Designing a nanobody against a Spirosoma CHAP domain

The target is a CHAP domain-containing protein from Spirosoma, and the sequence used may be just one domain of it. The binder is a 124-residue nanobody. All structures and binding effects described here come from calculation, and none has been measured at the bench.

Target sequence: MALFCRVLAQLLIIHTLAYGQAPRIGERRAVVAVAQQYIGVRETGENRGEPYRLFIQPYGYGPGTMWCGLFLHHCYTQAVIKHGVKGAALAANWGLPAKTIISRWGRQVAKRPPLAGDVALYRFGQSRICHVELILNWPSDEDYFWVIGGNTSNPANAKEEGVFAKRRLKKDCLVVNRIDFFN

Starting nanobody: QVQLVESGGGLVQAGGSLTLSCVASGRTFSEYTFGWFRQAPGKEREFVAAILWVLDITNYADSVKGRFTISRDDAKNTVYLQMNSLKPEETAVYYCAAAKNGGLIRYGRSSLYWGQGTQVTVSS

Here is the predicted structure of the unmutated complex.
């Protein structure tokens, strides 16, 4: 009885500490939970159809607007989290030097690794940031991590664009924190 | 490439509890999001709950929040739906569903793997 209870208590403490060590874990999980609801939403043309109704029009933008940043804006807004981005439709505006976790060329510049709810930013070989996605994890022993992104191709059918979960290479992105303001 | 087998359905009194199980078979089941849907006679199939493969993040239909709990045990390749405080209007066939690398979709549409369904009957 006593040994079994101590083992259970130790397992619970370890589990609680792992979850409780992530800054604002409840908010991070809430943003991801919003994003999850939209996986598989697809365009029916260039930036038209269900993504326009869900992610573009409600925020005051017109048909044809690129919406990867607006998808993130939607996820944060529905989770009631202020991300501080002005002009969220433009992917490059999601960058924030003071809150950078992974800098250009994959260098970690913050004391902690990326966490769920942080933002991945991509140049894809261009001179400026052109795409953004919501981070789900950052495994310490792998070169890849999971994201949910909008205005991106379906990994199962490259002709489709919409909201999808994808694996990305860590070295291909920058990471910023848009949740943990003010330390 | 995943097969889903539900169990645990049956007859239960209103206010009672029931646990549904869904056993998944396949080599890459750890990359699947799992969920539960239900379909009452003459109605469209509706979303009940989902659990993401990363961080075990859960989503619930508003009608079941606080009463139903989805969970997964990767060691047993099993997804559970604990249903408490059941109501007669929750009588339906309950289906397990899976999506590889995707969401079991509240809003979007994905190619889903479906189980055969298990009948839940809630008597008043």
């Amino acid at each position: 009885m006593a040994l079994f209870c101590r083992v259970l208590a130790q397992l619970l403490i370890i589990h609680t500490l792992a979850y409780g060590q992530a800054p604002r874990i409840g908010e991070r999980r809430a943003v991801v939970a919003v994003a999850q609801q939209y996986i598989g939403v697809r365009e029916t043309g260039e930036n038209r159809g269900e993504p326009y109704r869900l992610f573009i029009q409600p925020y005051g933008y017109g048909p044809g607007t690129m919406w990867c940043g607006l998808f993130l804006h939607h996820c944060y807004t529905q989770a009631v989290i202020k991300h501080g981005v002005k002009g969220a439709a433009l992917a490059a505006n999601w960058g924030l030097p003071a809150k950078t976790i992974i800098s250009r060329w994959g260098r970690q510049v913050a004391k902690r690794p990326p966490l769920a709810g942080d933002v991945a930013l991509y140049r894809f070989g261009q001179s400026r940031i052109c795409h953004v996605e919501l981070i789900l994890n950052w495994p310490s022993d792998e070169d890849y991590f999971w994201v949910i992104g909008g205005n991106t191709s379906n990994p199962a059918n490259a002709k489709e664009e919409g909201v999808f979960a994808k694996r990305r290479l860590k070295k291909d992105c920058l990471v910023v924190n848009r949740i943990d303001f003010f330390n | 490439q995943v097969q889903l087998v539900e169990s645990g359905g049956g007859l239960v009194q209103a206010g009672g509890s029931l646990t549904l199980s869904c056993v998944a078979s396949g080599r890459t089941f750890s990359e699947y999001t799992f969920g539960w849907f239900r379909q009452a006679p003459g109605k469209e199939r509706e979303f009940v709950a989902a659990i993401l493969w990363v961080l075990d993040i859960t989503n619930y239909a508003d009608s079941v929040k606080g009463r139903f709990t989805i969970s997964r045990d990767d060691a047993k390749n099993t997804v559970y739906l604990q249903m408490n405080s059941l109501k007669p209007e929750e009588t339906a066939v309950y289906y397990c569903a899976a999506a590889k690398n995707g969401g079991l979709i509240r809003y979007g549409r994905s190619s889903l793997y479906w189980g055969q369904g298990t009948q839940v009957t809630v008597s008043s």

Residues are numbered sequentially along each chain, not by an antibody numbering scheme. The site takes in the target's helical residues R29, V32, A33, Q36, Q37 and Y38, the loop from I39 to R42, and a neighbouring patch made of L136, N137, W146 and A165. In the starting model, the binder's CDR2 lies across the helix and that patch, while CDR3 follows the end of the helix into the loop and also reaches W146. Each mutant is made from, and compared with, the best design so far, called the parent.

Mutant 1. Swapping T to D at position 33 and N to D at position 59 sharply decreases predicted affinity. In the parent, the binder's T33 in CDR1 only grazes target Q36, while its N59 in CDR2 hydrogen-bonds to target Q36 and Q37. The mutant cannot be placed reliably, so its contacts are unknown. Aspartate lacks asparagine's side-chain donor, and two new negative charges near neutral glutamines may be costly to bury, but the swaps cannot be judged separately.

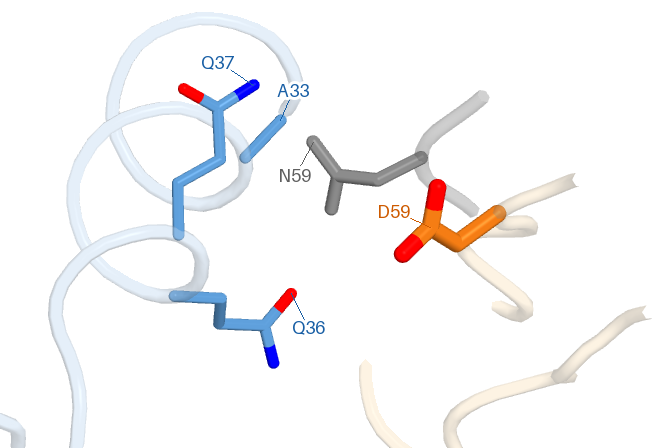
The binder's N to D swap at position 59, with the old side chain in gray, the new one in orange and target A33, Q36 and Q37 in blue. These views use one predicted model apiece and draw its polar contacts as dashes; the discussion ignores those that don't recur across predictions.

Mutant 2. The calculation disfavors N to D at position 101. The parent's N101, in CDR3, rests against target W146, and the mutant has no trustworthy placement. The two side chains are nearly the same shape, which suggests that the trouble is a negative charge beside the tryptophan ring.

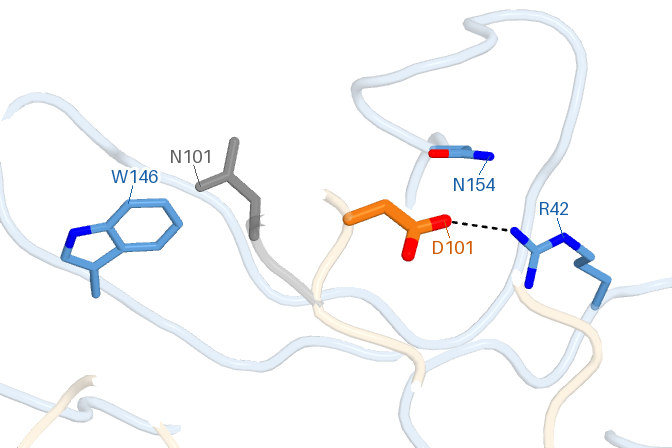
N to D at binder position 101, shown with target R42, W146 and N154.

Mutant 3. With I to M at position 57 and Y to N at position 107, the modelled interface deteriorates badly. The binder's I57 sits against target R29 and A33. Its Y107 lies on target Q37 and Y38 and shares a backbone hydrogen bond with Q37. No dependable complex emerges for the mutant. Flexible methionine may fit the helix less snugly than branched isoleucine, but either swap could be responsible.

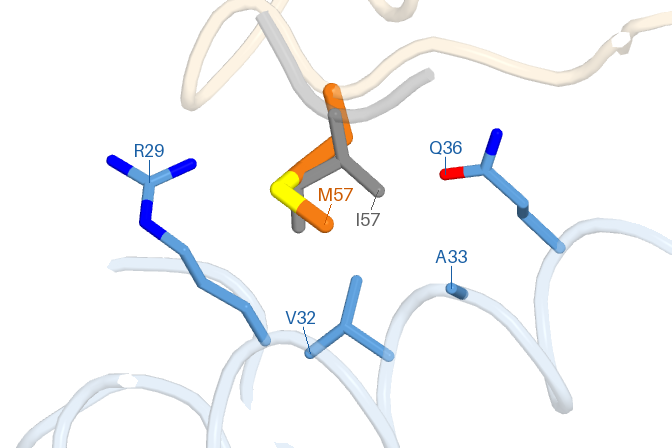
I to M at binder position 57, shown with target R29, V32, A33 and Q36.

Mutant 4. Swapping G to H at position 103 decreases predicted affinity. The binder's G103, in CDR3, just brushes target Q36 and I39, and the model cannot say where the mutant sits. Light contact does not guarantee spare room: a ring here may crowd the target, or the loop may need a backbone shape that glycine adopts most easily.

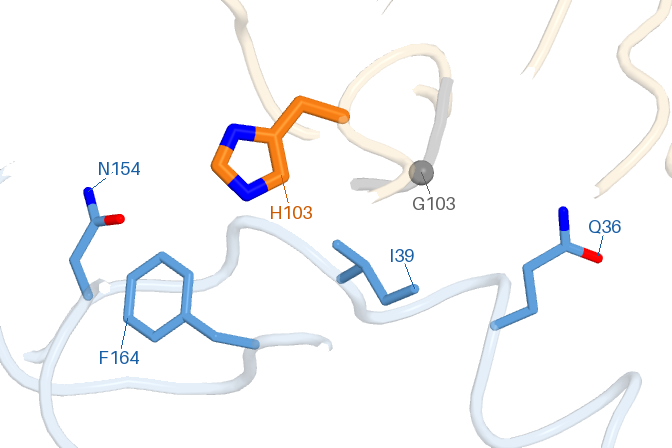
G to H at binder position 103, shown with target Q36, I39, N154 and F164.

Mutant 5. The combination of L to K at position 55 and G to Y at position 108 is strongly disfavored by the calculation. In the parent, binder L55 hydrogen-bonds through its backbone to target R29, and G108 skims target I39, G40 and V41. The mutant's position is uncertain. Lysine could be repelled by R29, and tyrosine could be too large against the target loop, though neither explanation is tested alone.

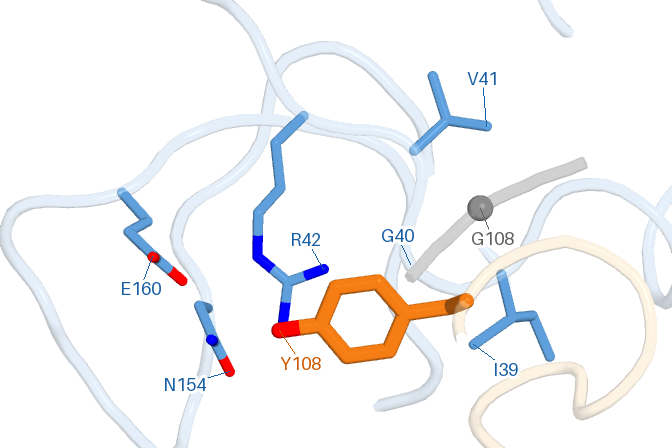
G to Y at binder position 108, laid onto the parent's pose, with target I39, G40, V41, R42, N154 and E160.

Mutant 6. Changing V to Y at position 54 brings a large decrease in predicted affinity. The binder's V54 nestles among target L136, N137 and W146, and with tyrosine there is no reliable model of the complex. A likely reading is that this recess accepts a compact aliphatic group but cannot hold a long aromatic one with a polar tip.

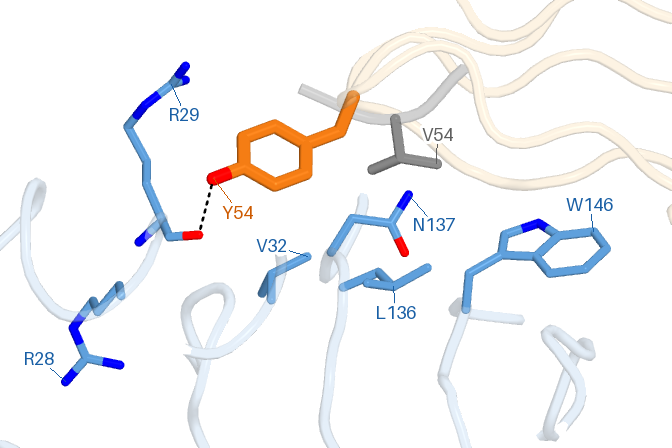
V to Y at binder position 54, shown with target R28, R29, V32, L136, N137 and W146.

Mutant 7. The modelled interface deteriorates with G to F at position 103. The parent's slight contact with target Q36 and I39 again gives way to an unresolved placement. Since both polar histidine and nonpolar phenylalanine are disfavored, bulk or lost backbone freedom is a more plausible cause than polarity.

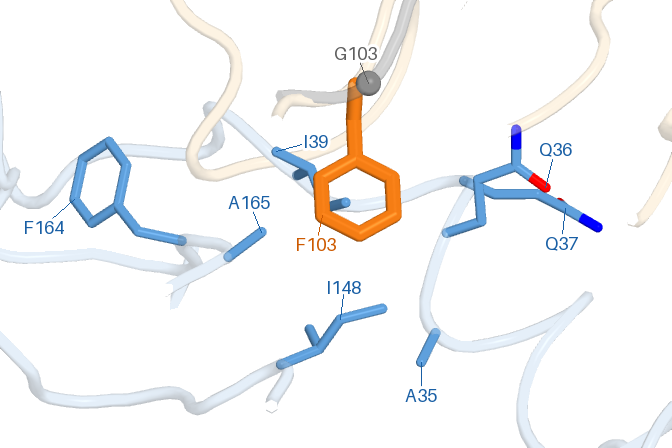
G to F at binder position 103, laid onto the parent's pose, with target A35, Q36, Q37, I39, I148, F164 and A165.

Mutant 8. Predicted affinity decreases for V to I at position 54 together with L to G at position 55. These binder positions supply the contact with target L136, N137 and W146 and the backbone bond to R29; what becomes of either is unclear, as the mutant is not placed with confidence. Isoleucine adds only one carbon, whereas glycine removes a whole side chain and may loosen CDR2. That makes glycine the likelier culprit, without proving it.

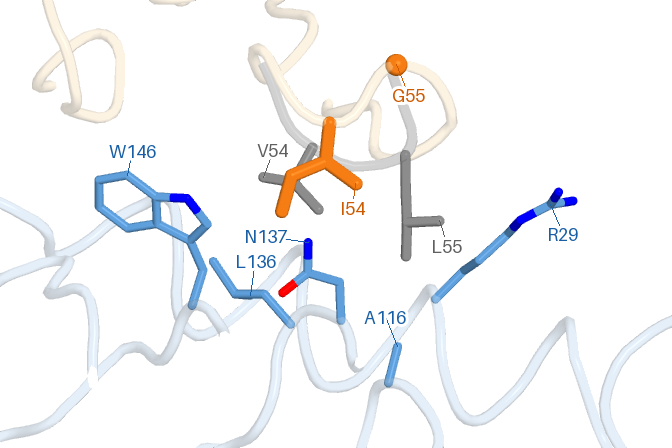
V to I at binder position 54 and L to G at position 55, shown with target R29, A116, L136, N137 and W146.

Mutant 9. On its own, L to F at position 55 is disfavored by the calculation. The bond from binder L55 to target R29 uses the backbone, so phenylalanine could in principle keep it, yet no convincing pose results. The contacts do not explain this, though leucine's size and shape may help hold the turn in place.

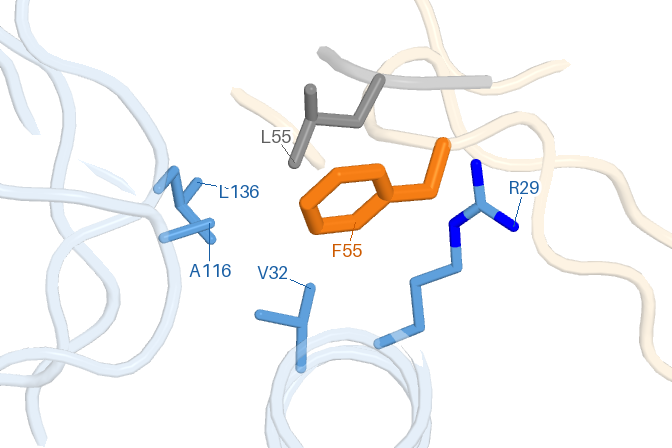
L to F at binder position 55, shown with target R29, V32, A116 and L136.

Mutant 10. With V to I at position 54 and Y to G at position 107, predicted affinity increases greatly. Binder I54 meets the same target residues as valine did: L136, N137 and W146. G107 gives up tyrosine's contact with target Y38 and its backbone bond to Q37, and lies lightly along Q37, I39, G40, V41 and N47. The backbone bond to Q37 passes to binder R106, while binder I105 gains contact with Q37 and binder W53 with L136. Binder R109 loses its bonds to target G40 and R42. Glycine may let CDR3 settle differently while isoleucine fills the recess better, but the credit belongs to the pair. Both swaps go into the new parent.

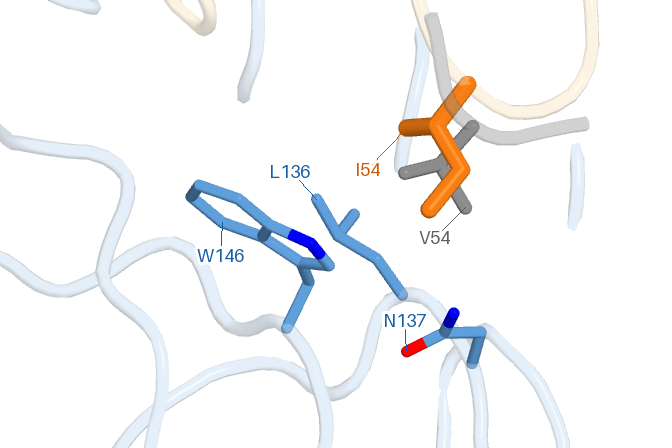
V to I at binder position 54, shown with target L136, N137 and W146.

Mutant 11. The modelled interface deteriorates markedly on swapping I to L at position 105. Leucine still touches target Q37, as isoleucine does, but the neighbouring binder R106 loses both its backbone bond and its close contact with Q37. The two side chains differ only in where they branch, so isoleucine's branch near the backbone probably helps position this stretch of CDR3.

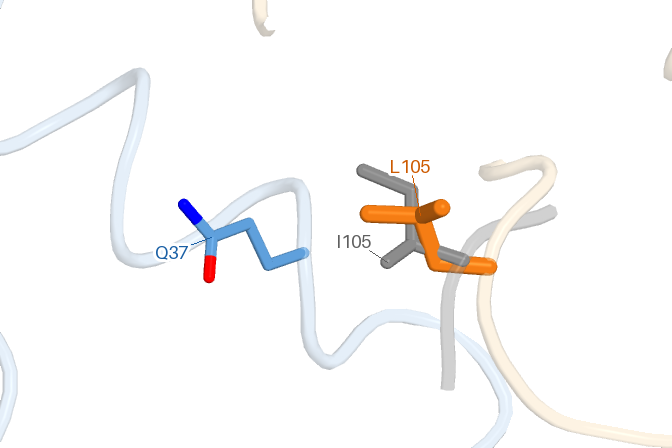
I to L at binder position 105, shown with target Q37.

Mutant 12. Swapping G to Q at position 102 and R to D at position 106 is heavily disfavored by the calculation. In the parent, binder G102 is in faint contact with target I39. Binder R106 lies against target Q37 and Y38 and makes backbone bonds to Q37 and N47, though it is also near the like charge of target R53. The mutant yields no credible pose. Aspartate might relieve that repulsion, but it is much shorter and could be repelled by target E50. Glutamine may separately disturb the glycine-rich turn.

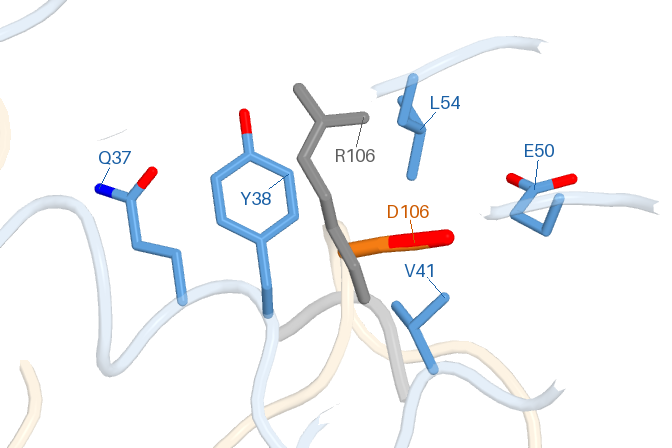
R to D at binder position 106, shown with target Q37, Y38, V41, E50 and L54.

Mutant 13. The calculation favors G to N at position 108. Glycine's backbone bond to target N47 disappears, and asparagine only grazes target R42. Binder R106 now reaches the backbone of target Q37 with its side chain in place of its main chain; in this model it also lies on Y38 and V41 and forms a salt bridge with E50. The benefit therefore seems indirect, perhaps a loop shape that presents the arginine better. N108 is carried forward.

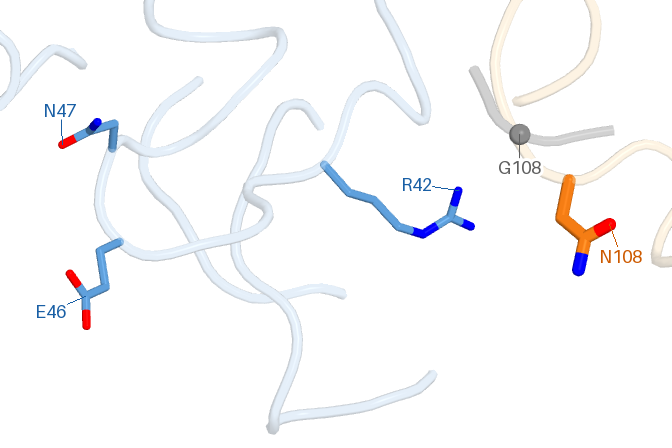
G to N at binder position 108, shown with target R42, E46 and N47.

Mutant 14. Pairing N to D at position 101 with R to K at position 106 decreases predicted affinity. Binder D101 trades the contact with target W146 for a salt bridge with R42, and binder N108 gains a backbone bond with target G40. K106 lies on target Q37 and Y38 and bonds to Q37 through its backbone, but lacks arginine's V41 contact and E50 salt bridge. The new polar contacts apparently do not repay those losses. Because aspartate at 101 is also disfavored alone in mutant 2, lysine's share is uncertain.

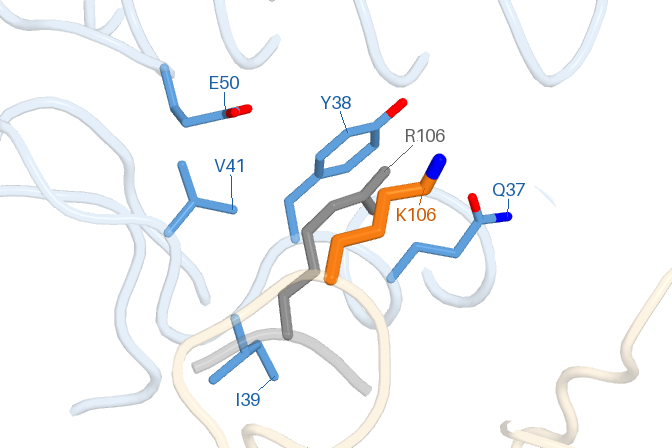
R to K at binder position 106, shown with target Q37, Y38, I39, V41 and E50.

Mutant 15. The modelled interface improves with N to Y at position 101 and L to Y at position 112. Binder Y101 keeps the contact with target W146, plausibly offering it a broader, uncharged surface. Position 112 has no persistent target contact with either residue. Elsewhere, binder L55 gains contact with target L136 and binder G103 makes a backbone bond to target Q36, while R106 loses its side-chain bond to the Q37 backbone. Y101 is the more obvious contributor, but an effect of Y112 on CDR3 shape cannot be excluded. Both swaps are kept.

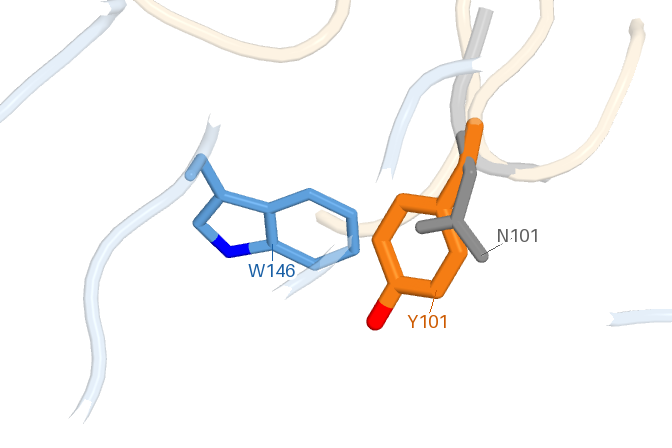
N to Y at binder position 101, shown with target W146.

Mutant 15 is the best design overall, with a confidently modelled interface and a predicted affinity far above that of the starting nanobody. It carries I54, Y101, G107, N108 and Y112.

Final nanobody: QVQLVESGGGLVQAGGSLTLSCVASGRTFSEYTFGWFRQAPGKEREFVAAILWILDITNYADSVKGRFTISRDDAKNTVYLQMNSLKPEETAVYYCAAAKYGGLIRGNRSSYYWGQGTQVTVSS

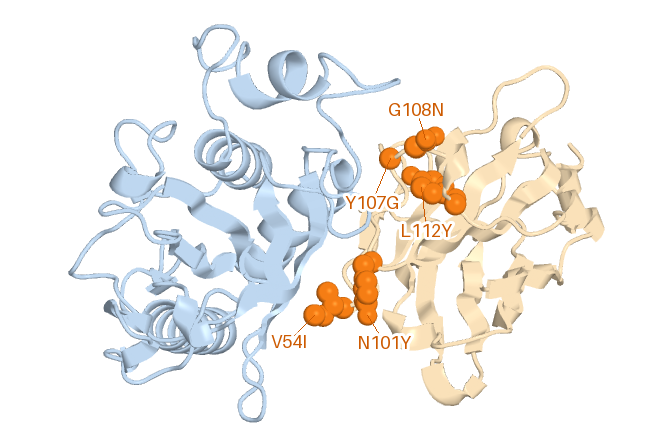
The whole final complex, with the target in pale blue, the binder in pale orange and the side chains that differ from the start as orange spheres.

The predictions favor a binder that covers the target's L136 and W146 patch with uncharged, largely hydrophobic groups: W53, a compact branched residue at 54, leucine at 55 and tyrosine at 101. Along the target helix, binder L52 meets Q36, I57 covers R29, V32 and A33, and the backbones of L55 and D56 bond to R29. Target Q36 and Q37 take hydrogen bonds from binder N59 and close contact from I105. At 106, the models favor a long, positive arginine that spans target Q37, Y38 and V41 and pairs with E50. Glycine at 103 and 107 and asparagine at 108 appear to give CDR3 a suitable shape.

The single swaps that the calculations argue against are tyrosine at 54, phenylalanine at 55, aspartate at 101, histidine or phenylalanine at 103, and leucine at 105. Aspartate at 33, 59 or 106, lysine at 55 or 106, glycine at 55, methionine at 57, glutamine at 102, asparagine at 107 and tyrosine at 108 appear only in disfavored pairs, so the predicted case against each of them is less certain.